Minibinder mutations against a bdelloid prostamide/prostaglandin F synthase

A leucine on a glycine-rich loop marks this site on prostamide/prostaglandin F synthase from Bdelloidea. Nearby lie a pair of arginines and a helical surface bearing aromatic side chains. Every structure and binding effect described here is computed rather than measured.

Target sequence: MSVDQLDSAIGDTLVTRVTDKTYVPIRSLYSNQPVVMIFLRRFGCQLCRSYALKLSNELHPILKKNNIGFVGIGLEQFGLEEFQQGNYFSGDLYVDEGKKTYRTLGLPYLGWIKGISDLFVSSTRTWNDETKKMGVTGNLKGDGFQLGATYVVGPKDGKVWLAHPQKDYGDHPSIDEIVKTLRNNIIRFDLHLSDKKQEWDRFVRNTFTIIYSKELNASL

Starting 90-residue minibinder: MIIKKRIIQDENGAIVNARAIEEDEDEDGISEFLAALLLFDADGELLGGAPDILTIPKSEIKQLILDMAKEMLREHNLDPDNIEVEWEVE

Here is the predicted structure of the unmutated complex.
Amino acid sequence: MSVDQLDSAIGDTLVTRVTDKTYVPIRSLYSNQPVVMIFLRRFGCQLCRSYALKLSNELHPILKKNNIGFVGIGLEQFGLEEFQQGNYFSGDLYVDEGKKTYRTLGLPYLGWIKGISDLFVSSTRTWNDETKKMGVTGNLKGDGFQLGATYVVGPKDGKVWLAHPQKDYGDHPSIDEIVKTLRNNIIRFDLHLSDKKQEWDRFVRNTFTIIYSKELNASL
Amino acid sequence: MIIKKRIIQDENGAIVNARAIEEDEDEDGISEFLAALLLFDADGELLGGAPDILTIPKSEIKQLILDMAKEMLREHNLDPDNIEVEWEVE
Repeated sequence: MSVDQLDSAIGDTLVTRVTDKTYVPIRSLYSNQPVVMIFLRRFGCQLCRSYALKLSNELHPILKKNNIGFVGIGLEQFGLEEFQQGNYFSGDLYVDEGKKTYRTLGLPYLGWIKGISDLFVSSTRTWNDETKKMGVTGNLKGDGFQLGATYVVGPKDGKVWLAHPQKDYGDHPSIDEIVKTLRNNIIRFDLHLSDKKQEWDRFVRNTFTIIYSKELNASL
Repeated sequence: MIIKKRIIQDENGAIVNARAIEEDEDEDGISEFLAALLLFDADGELLGGAPDILTIPKSEIKQLILDMAKEMLREHNLDPDNIEVEWEVE
């Protein structure tokens, strides 16, 4: 289902804040600032743990610098303690008991045949190659058929700047895609020293492209 | 390595079926498994499951599967102690 703003779809839905077990409406998570919101698969999912960890290490510092929220939504309590002990997610963590937000957003729920076959698709296998490098482990707790999503939303009414419901276990937006979304929607988004290195790397690549084009034309 | 595990509850006919296929093992004895743990009722309807990729010490995979099968049975109000396990390792 396509949603233009979270407020109209899930704004009143209560989720449990994991730090104090209080119930909060989803709108409270984006009312005062933009948010990158990750709807996780089950907490024992090793591919989801690795994505959460990658975002925590590489994206969250940029978000903090720009006063952008970093929120994770889990689909159930099972496996929460182990997930927290592993320090896979540096943002604010909540649980949607009953998967109400997942259903309202239309996030896929797999049948068992597709659930097994999606272990073999190229996106799952490609992301698993990255997961191996990170040393992340997992378990089999929880409902493994519920897929997650990544949303980037604006403040107040939760206007959706990016919606990426997963198509399979490895289907995640890149950090570059998330950053580009934020740059396009936030007037003074700041890409500090780590982003300056990216700009220099891009400049170097572009310079090689120009030189290569000239060499190709000259060799005629 | 292929691990097959079949857990059958007496009188109720529910079936927990698990499989783990080892794909890679690194230098530290940690292996990557393609795994699935599936719970079916007596009519063959899926009640729950967790298909996934697991990175775990090879020596721990059998105990993990057993522990998770018992937890899945508890989650569905089935007796986790009334199980029989058949292992097939290749």

All mutations are in the binder. Each mutant is built from, and compared with, the working design, meaning the best one so far.

Against the target, E32T/T55N makes for a better predicted binder. On strand 3, Glu32 hydrogen-bonds to target Asn128 and forms a salt bridge with Lys132, whereas Thr32 only hydrogen-bonds to the lysine. On strand 4, Asn55 keeps the threonine's backbone bond to target Gln46, rests against Lys132 and takes over the bond to Asn128. The longer amide may span these polar residues better, though neither mutation is tested alone. Both are carried forward.

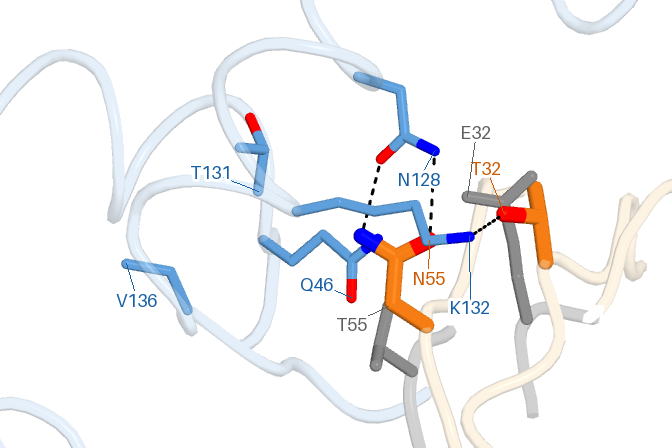
E32T/T55N near target Gln46, Asn128 and Lys132, with old side chains gray, new ones orange and target residues blue. Only one of the repeated predictions is pictured each time, with dashes for its possible hydrogen bonds; the text goes by what most predictions agree on, which may be fewer bonds.

Consider M72Q, which leaves predicted binding about the same. Met72, on helix 1, has no steady target contact, while glutamine hydrogen-bonds to the backbone of target Leu140 and Gly142. Binder Glu71 loses its salt bridge to target Lys141, which may offset the gain. The working design stays as it is.

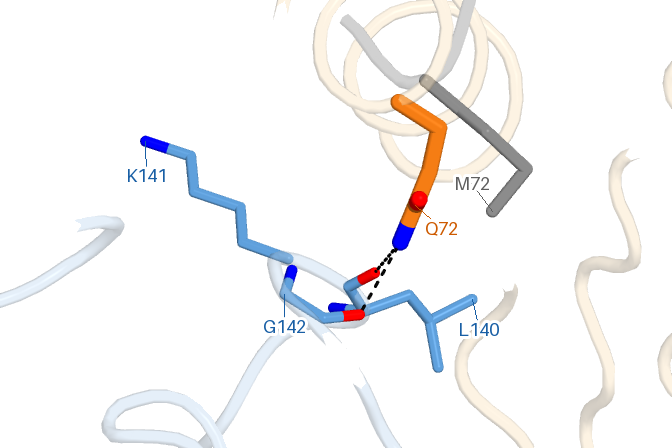
M72Q beside target Leu140, Lys141 and Gly142.

Of the working design and the E25D/I30V/P51H mutant, neither is the clearly better predicted binder. On strand 4, Pro51 lies against target Gly115, Gly144, Phe145 and Tyr169. Histidine stays in that patch, hydrogen-bonding to Tyr169 and the Gly115 backbone. Asp25 on strand 2 now grazes target Lys132, and Val30 on strand 3 gains a backbone bond to it, but binder Thr32 loses its own bond there. The exchanges may cancel, and none is kept.

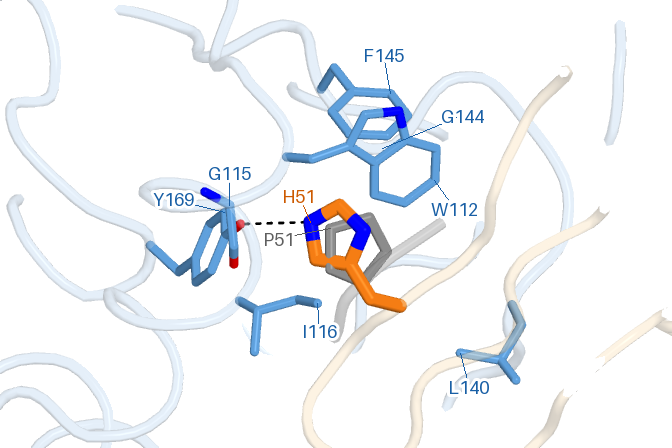
P51H among target Gly115, Phe145 and Tyr169.

With A35L/I53N/L54F present, the binder's hold is predicted to loosen greatly. Ile53 on strand 4 contacts target Leu47, Thr124 and Asn128 and makes a backbone bond to Gln46, while asparagine retains only the Asn128 contact. The larger Leu35 and Phe54 reach the same target loop residues as their predecessors. Lost nonpolar packing and crowding are both plausible causes, and the set is dropped.

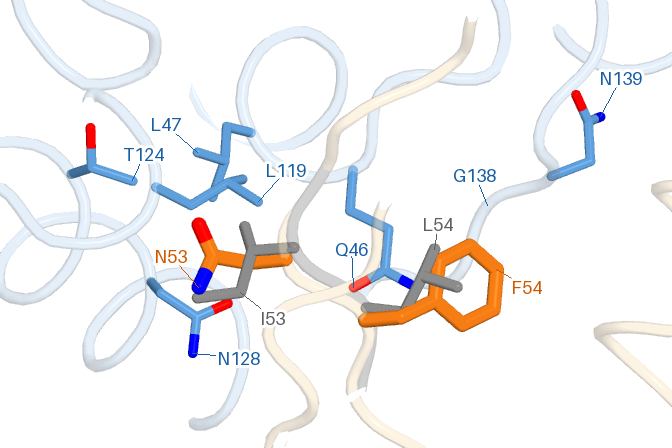
I53N/L54F near target Gln46, Leu47, Asn128 and Asn139.

M68D makes for a better binder in the prediction. On helix 1, Met68 simply leans on target Leu140 and Lys141. Aspartate hydrogen-bonds to the Leu140 backbone and forms a salt bridge with Lys141. A carboxylate probably suits this spot because it can satisfy both an exposed backbone amide and a positive charge. The mutation joins the working design.

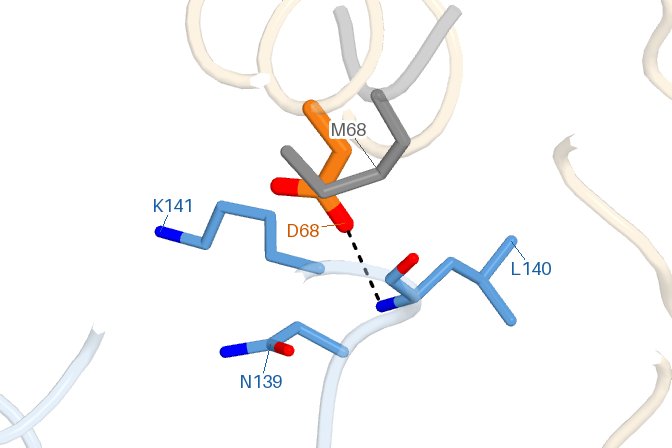
M68D beside target Asn139, Leu140 and Lys141.

Take D10L/R19T/M72Q, which is predicted to help binding. Binder positions 10, in a loop, and 19, on strand 2, have no steady target contact before or after. Met72 in this background touches target Phe78 and Lys141, and glutamine again bonds to the backbone of Leu140 and Gly142. Since M72Q alone is neutral in the earlier background, the gain could depend on binder Asp68 or on indirect effects of the other two mutations. All three are carried forward.

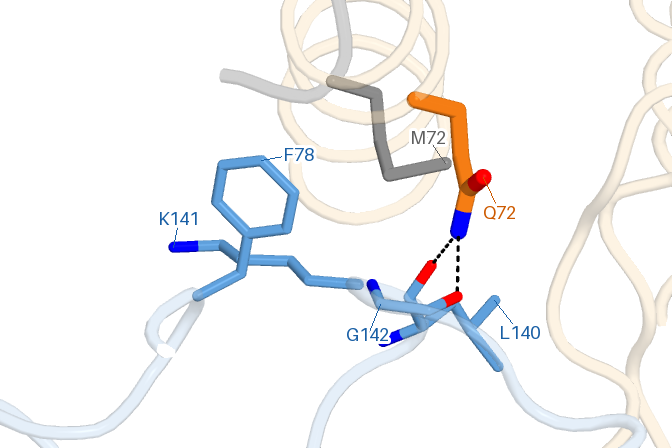
M72Q near target Phe78, Leu140 and Gly142.

Between the working design and N55S/D68L/Q72M, the better predicted binder is the working design, by far. Ser55 bonds to target Gln46 but gives up Asn128 and Lys132. Leu68 still touches the target loop without bonding to its backbone, and Met72 has no steady contact. Removing the helix's hydrogen bonds probably contributes, in line with the M68D result, but the effects cannot be separated. The mutant is set aside.

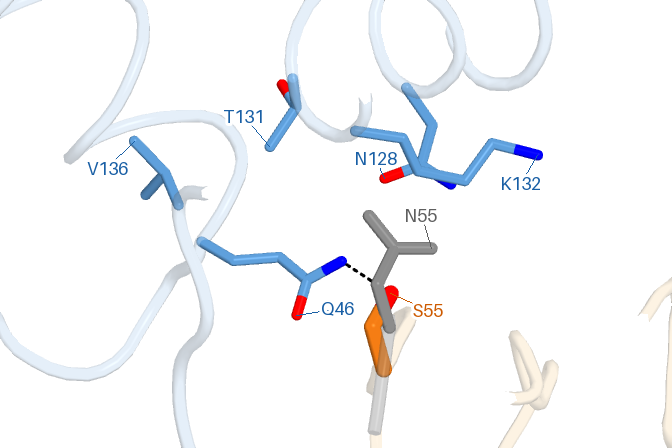
N55S near target Gln46, Asn128 and Lys132.

With N55Y in place, the binder's grip is expected to stay about the same. Tyrosine keeps the backbone bond to target Gln46 and the contact with Lys132, but loses the bond to Asn128. Binder Asp52 also loses its salt bridge to target Arg41 and its packing against Arg42, while gaining a bond to the Gln46 backbone. Position 55 seems fairly tolerant, perhaps because its backbone bond survives substitution. Asn55 stays.

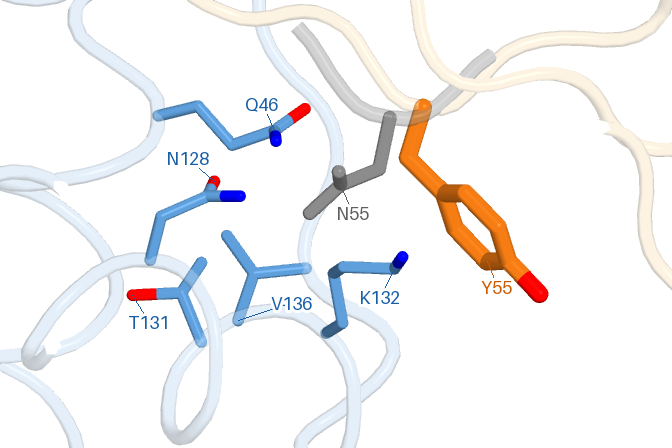
N55Y beside target Gln46, Asn128 and Lys132.

Against the target, L54W makes for a worse predicted binder. Leu54 on strand 4 fits against target Gly138, Asn139 and Leu140. Tryptophan keeps these contacts and adds a hydrogen bond to the Gly138 backbone, but packing is lost between binder Leu64 and target Leu140, and between binder Asp52 and target Arg42. The bulky ring may disturb the surrounding fit, and leucine is retained.

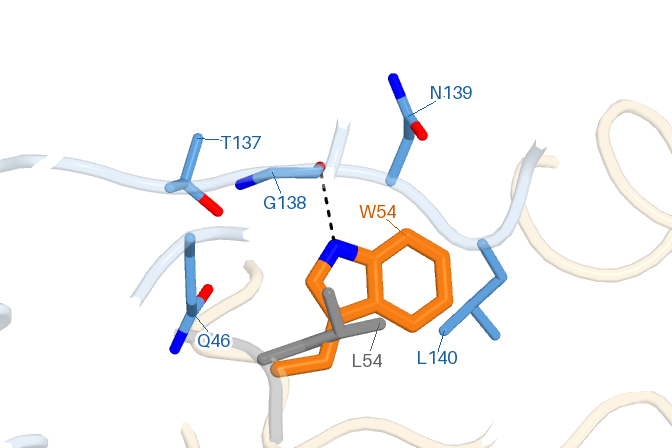
L54W against target Gly138, Asn139 and Leu140.

Now consider T32Y/L37R/I53Q, which hurts predicted binding badly. Tyr32 loses the threonine's bond to target Lys132, and Gln53 only brushes the surface where isoleucine sat snugly. Arg37 on strand 3 still touches target Leu140, but brings a charge to a nonpolar contact. Binder Gln72 also loses its bonds to the target loop. Any of these could contribute, and none of the mutations is kept.

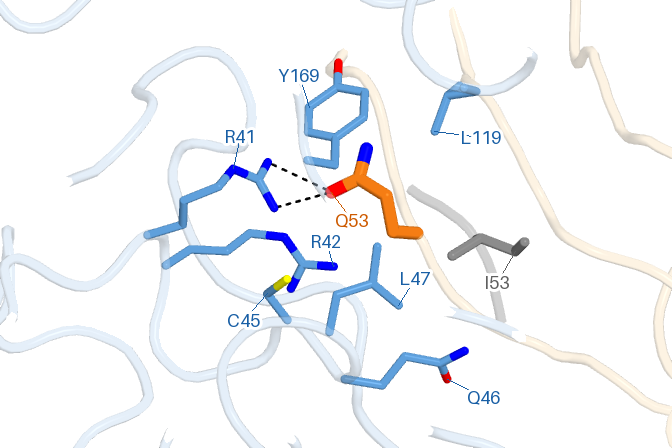
I53Q near target Gln46, Leu47 and Leu119.

Of the working design and the E75V mutant, neither is predicted to bind appreciably better. Glu75 on helix 1 touches target Phe78 and hydrogen-bonds to the Gly142 backbone. Valine keeps only the contact with the ring, suggesting that this hydrogen bond adds little. Glu75 remains.

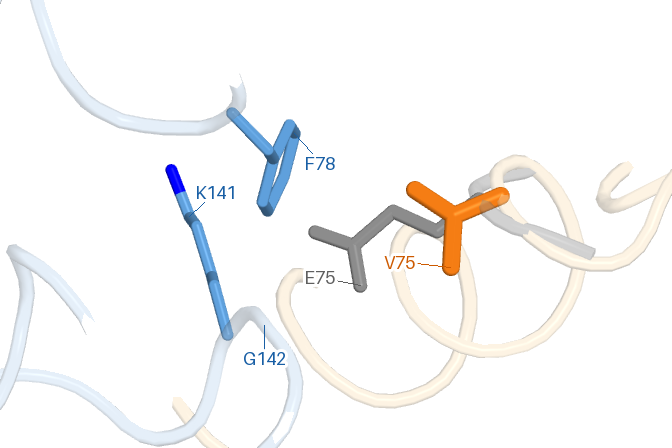
E75V beside target Phe78 and Gly142.

Once A50F/N55Y is present, the modelled hold loosens sharply. Ala50 on strand 4 tucks against target Arg42 and Leu140. Phenylalanine also reaches Lys141 and Gly144, while binder Pro51 loses touch with that glycine. Tyr55 again gives up the bond to target Asn128. Because N55Y alone is neutral, A50F is the likely cause, perhaps by forcing a ring into a space suited to a methyl group. The pair is dropped.

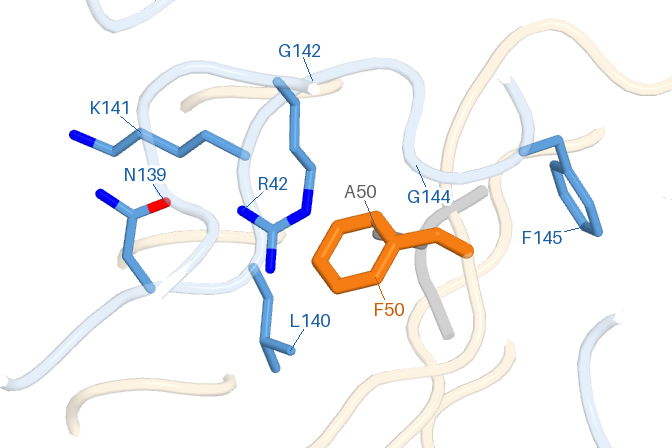
A50F among target Arg42, Leu140, Lys141 and Gly144.

G48F/D52W makes for a far worse predicted binder. Both positions lie on strand 4. Asp52 forms salt bridges with target Arg41 and Arg42, whereas tryptophan instead contacts Leu140 and bonds to its backbone, and binder Ala35 and Leu37 lose touch with that leucine. Gly48 grazes target Phe145, but Phe48 has no steady partner. Lost charge pairing is a plausible cause, although replacing the glycine could also strain the strand. Neither mutation is kept.

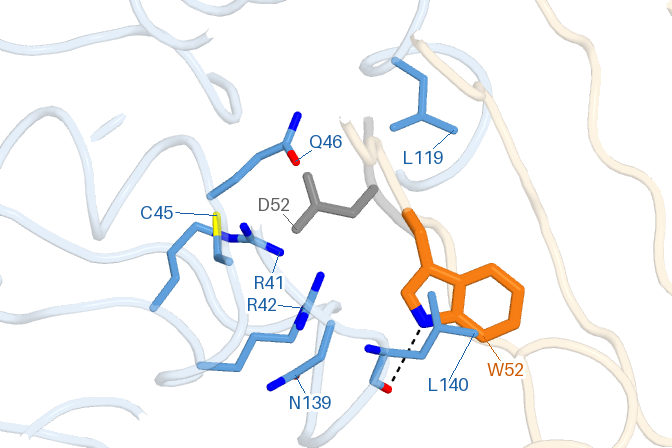
D52W near target Arg41, Arg42 and Leu140.

Turn to L54F/E75D, which greatly weakens predicted binding. Phe54 touches the same target residues as leucine. Asp75 stays against target Phe78, but loses the bond to Gly142 and sits near the like charge of target Glu76. Salt bridges from binder Asp24 to target Lys132 and from binder Asp52 to target Arg41 also disappear. Crowding at 54 and repulsion at 75 may both matter. The working design is unchanged.

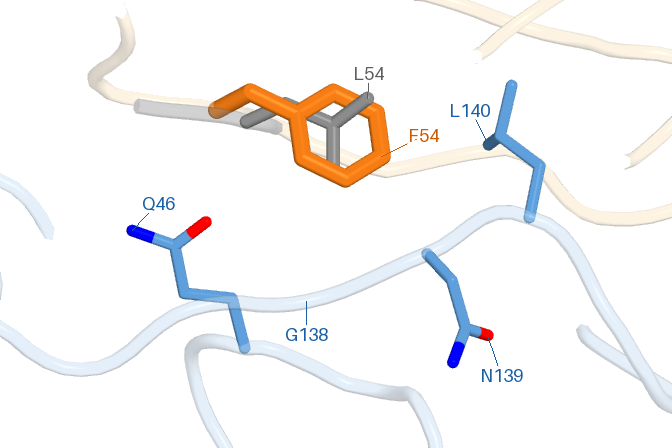
L54F against target Gly138, Asn139 and Leu140.

Between the working design and E71F, the prediction favors neither. Glu71 on helix 1 rests on target Lys141, and phenylalanine keeps that contact while also reaching Phe78. The contacts do not explain why the extra packing brings no clear gain. Glu71 stays.

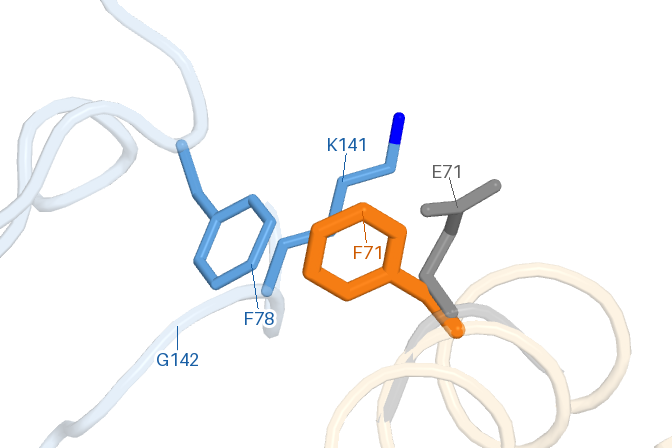
E71F beside target Phe78 and Lys141.

The best design overall carries D10L/R19T/E32T/T55N/M68D/M72Q. It is predicted to bind far better than the start, and its interface is modelled with confidence.

Final sequence: MIIKKRIIQLENGAIVNATAIEEDEDEDGISTFLAALLLFDADGELLGGAPDILNIPKSEIKQLILDDAKEQLREHNLDPDNIEVEWEVE

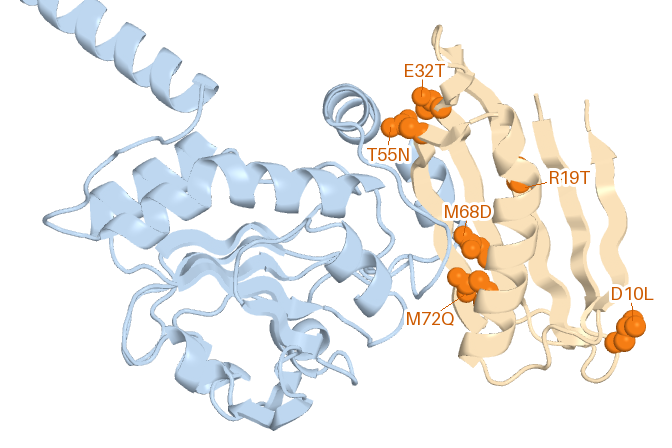
The final complex, with the target pale blue, the binder pale orange and side chains that differ from the start as orange spheres.

The predictions favor a binder that lays strand 4 across the site, with backbone bonds from Gly49 to target Gly144 and from Ile53 and Asn55 to target Gln46. Along that strand they point to a small residue at 50, an acid at 52 facing the target's arginines, and aliphatic side chains at 53 and 54, though much of this evidence comes from combined mutations. Binder Leu34, Leu38, Phe40 and Leu46 cover the target's nonpolar patch around Trp112, Phe120 and Phe145, but are not varied here.

On helix 1, the predictions favor polar partners for the backbone of the target's Leu140 loop, most clearly Asp68 and less certainly Gln72. Binder positions 51, 55, 71 and 75 tolerate at least one alternative. The changes to avoid, as modelled, are aromatic bulk at 54, probably the same at 50, and more tentatively a polar residue at 53 or loss of the acid at 52.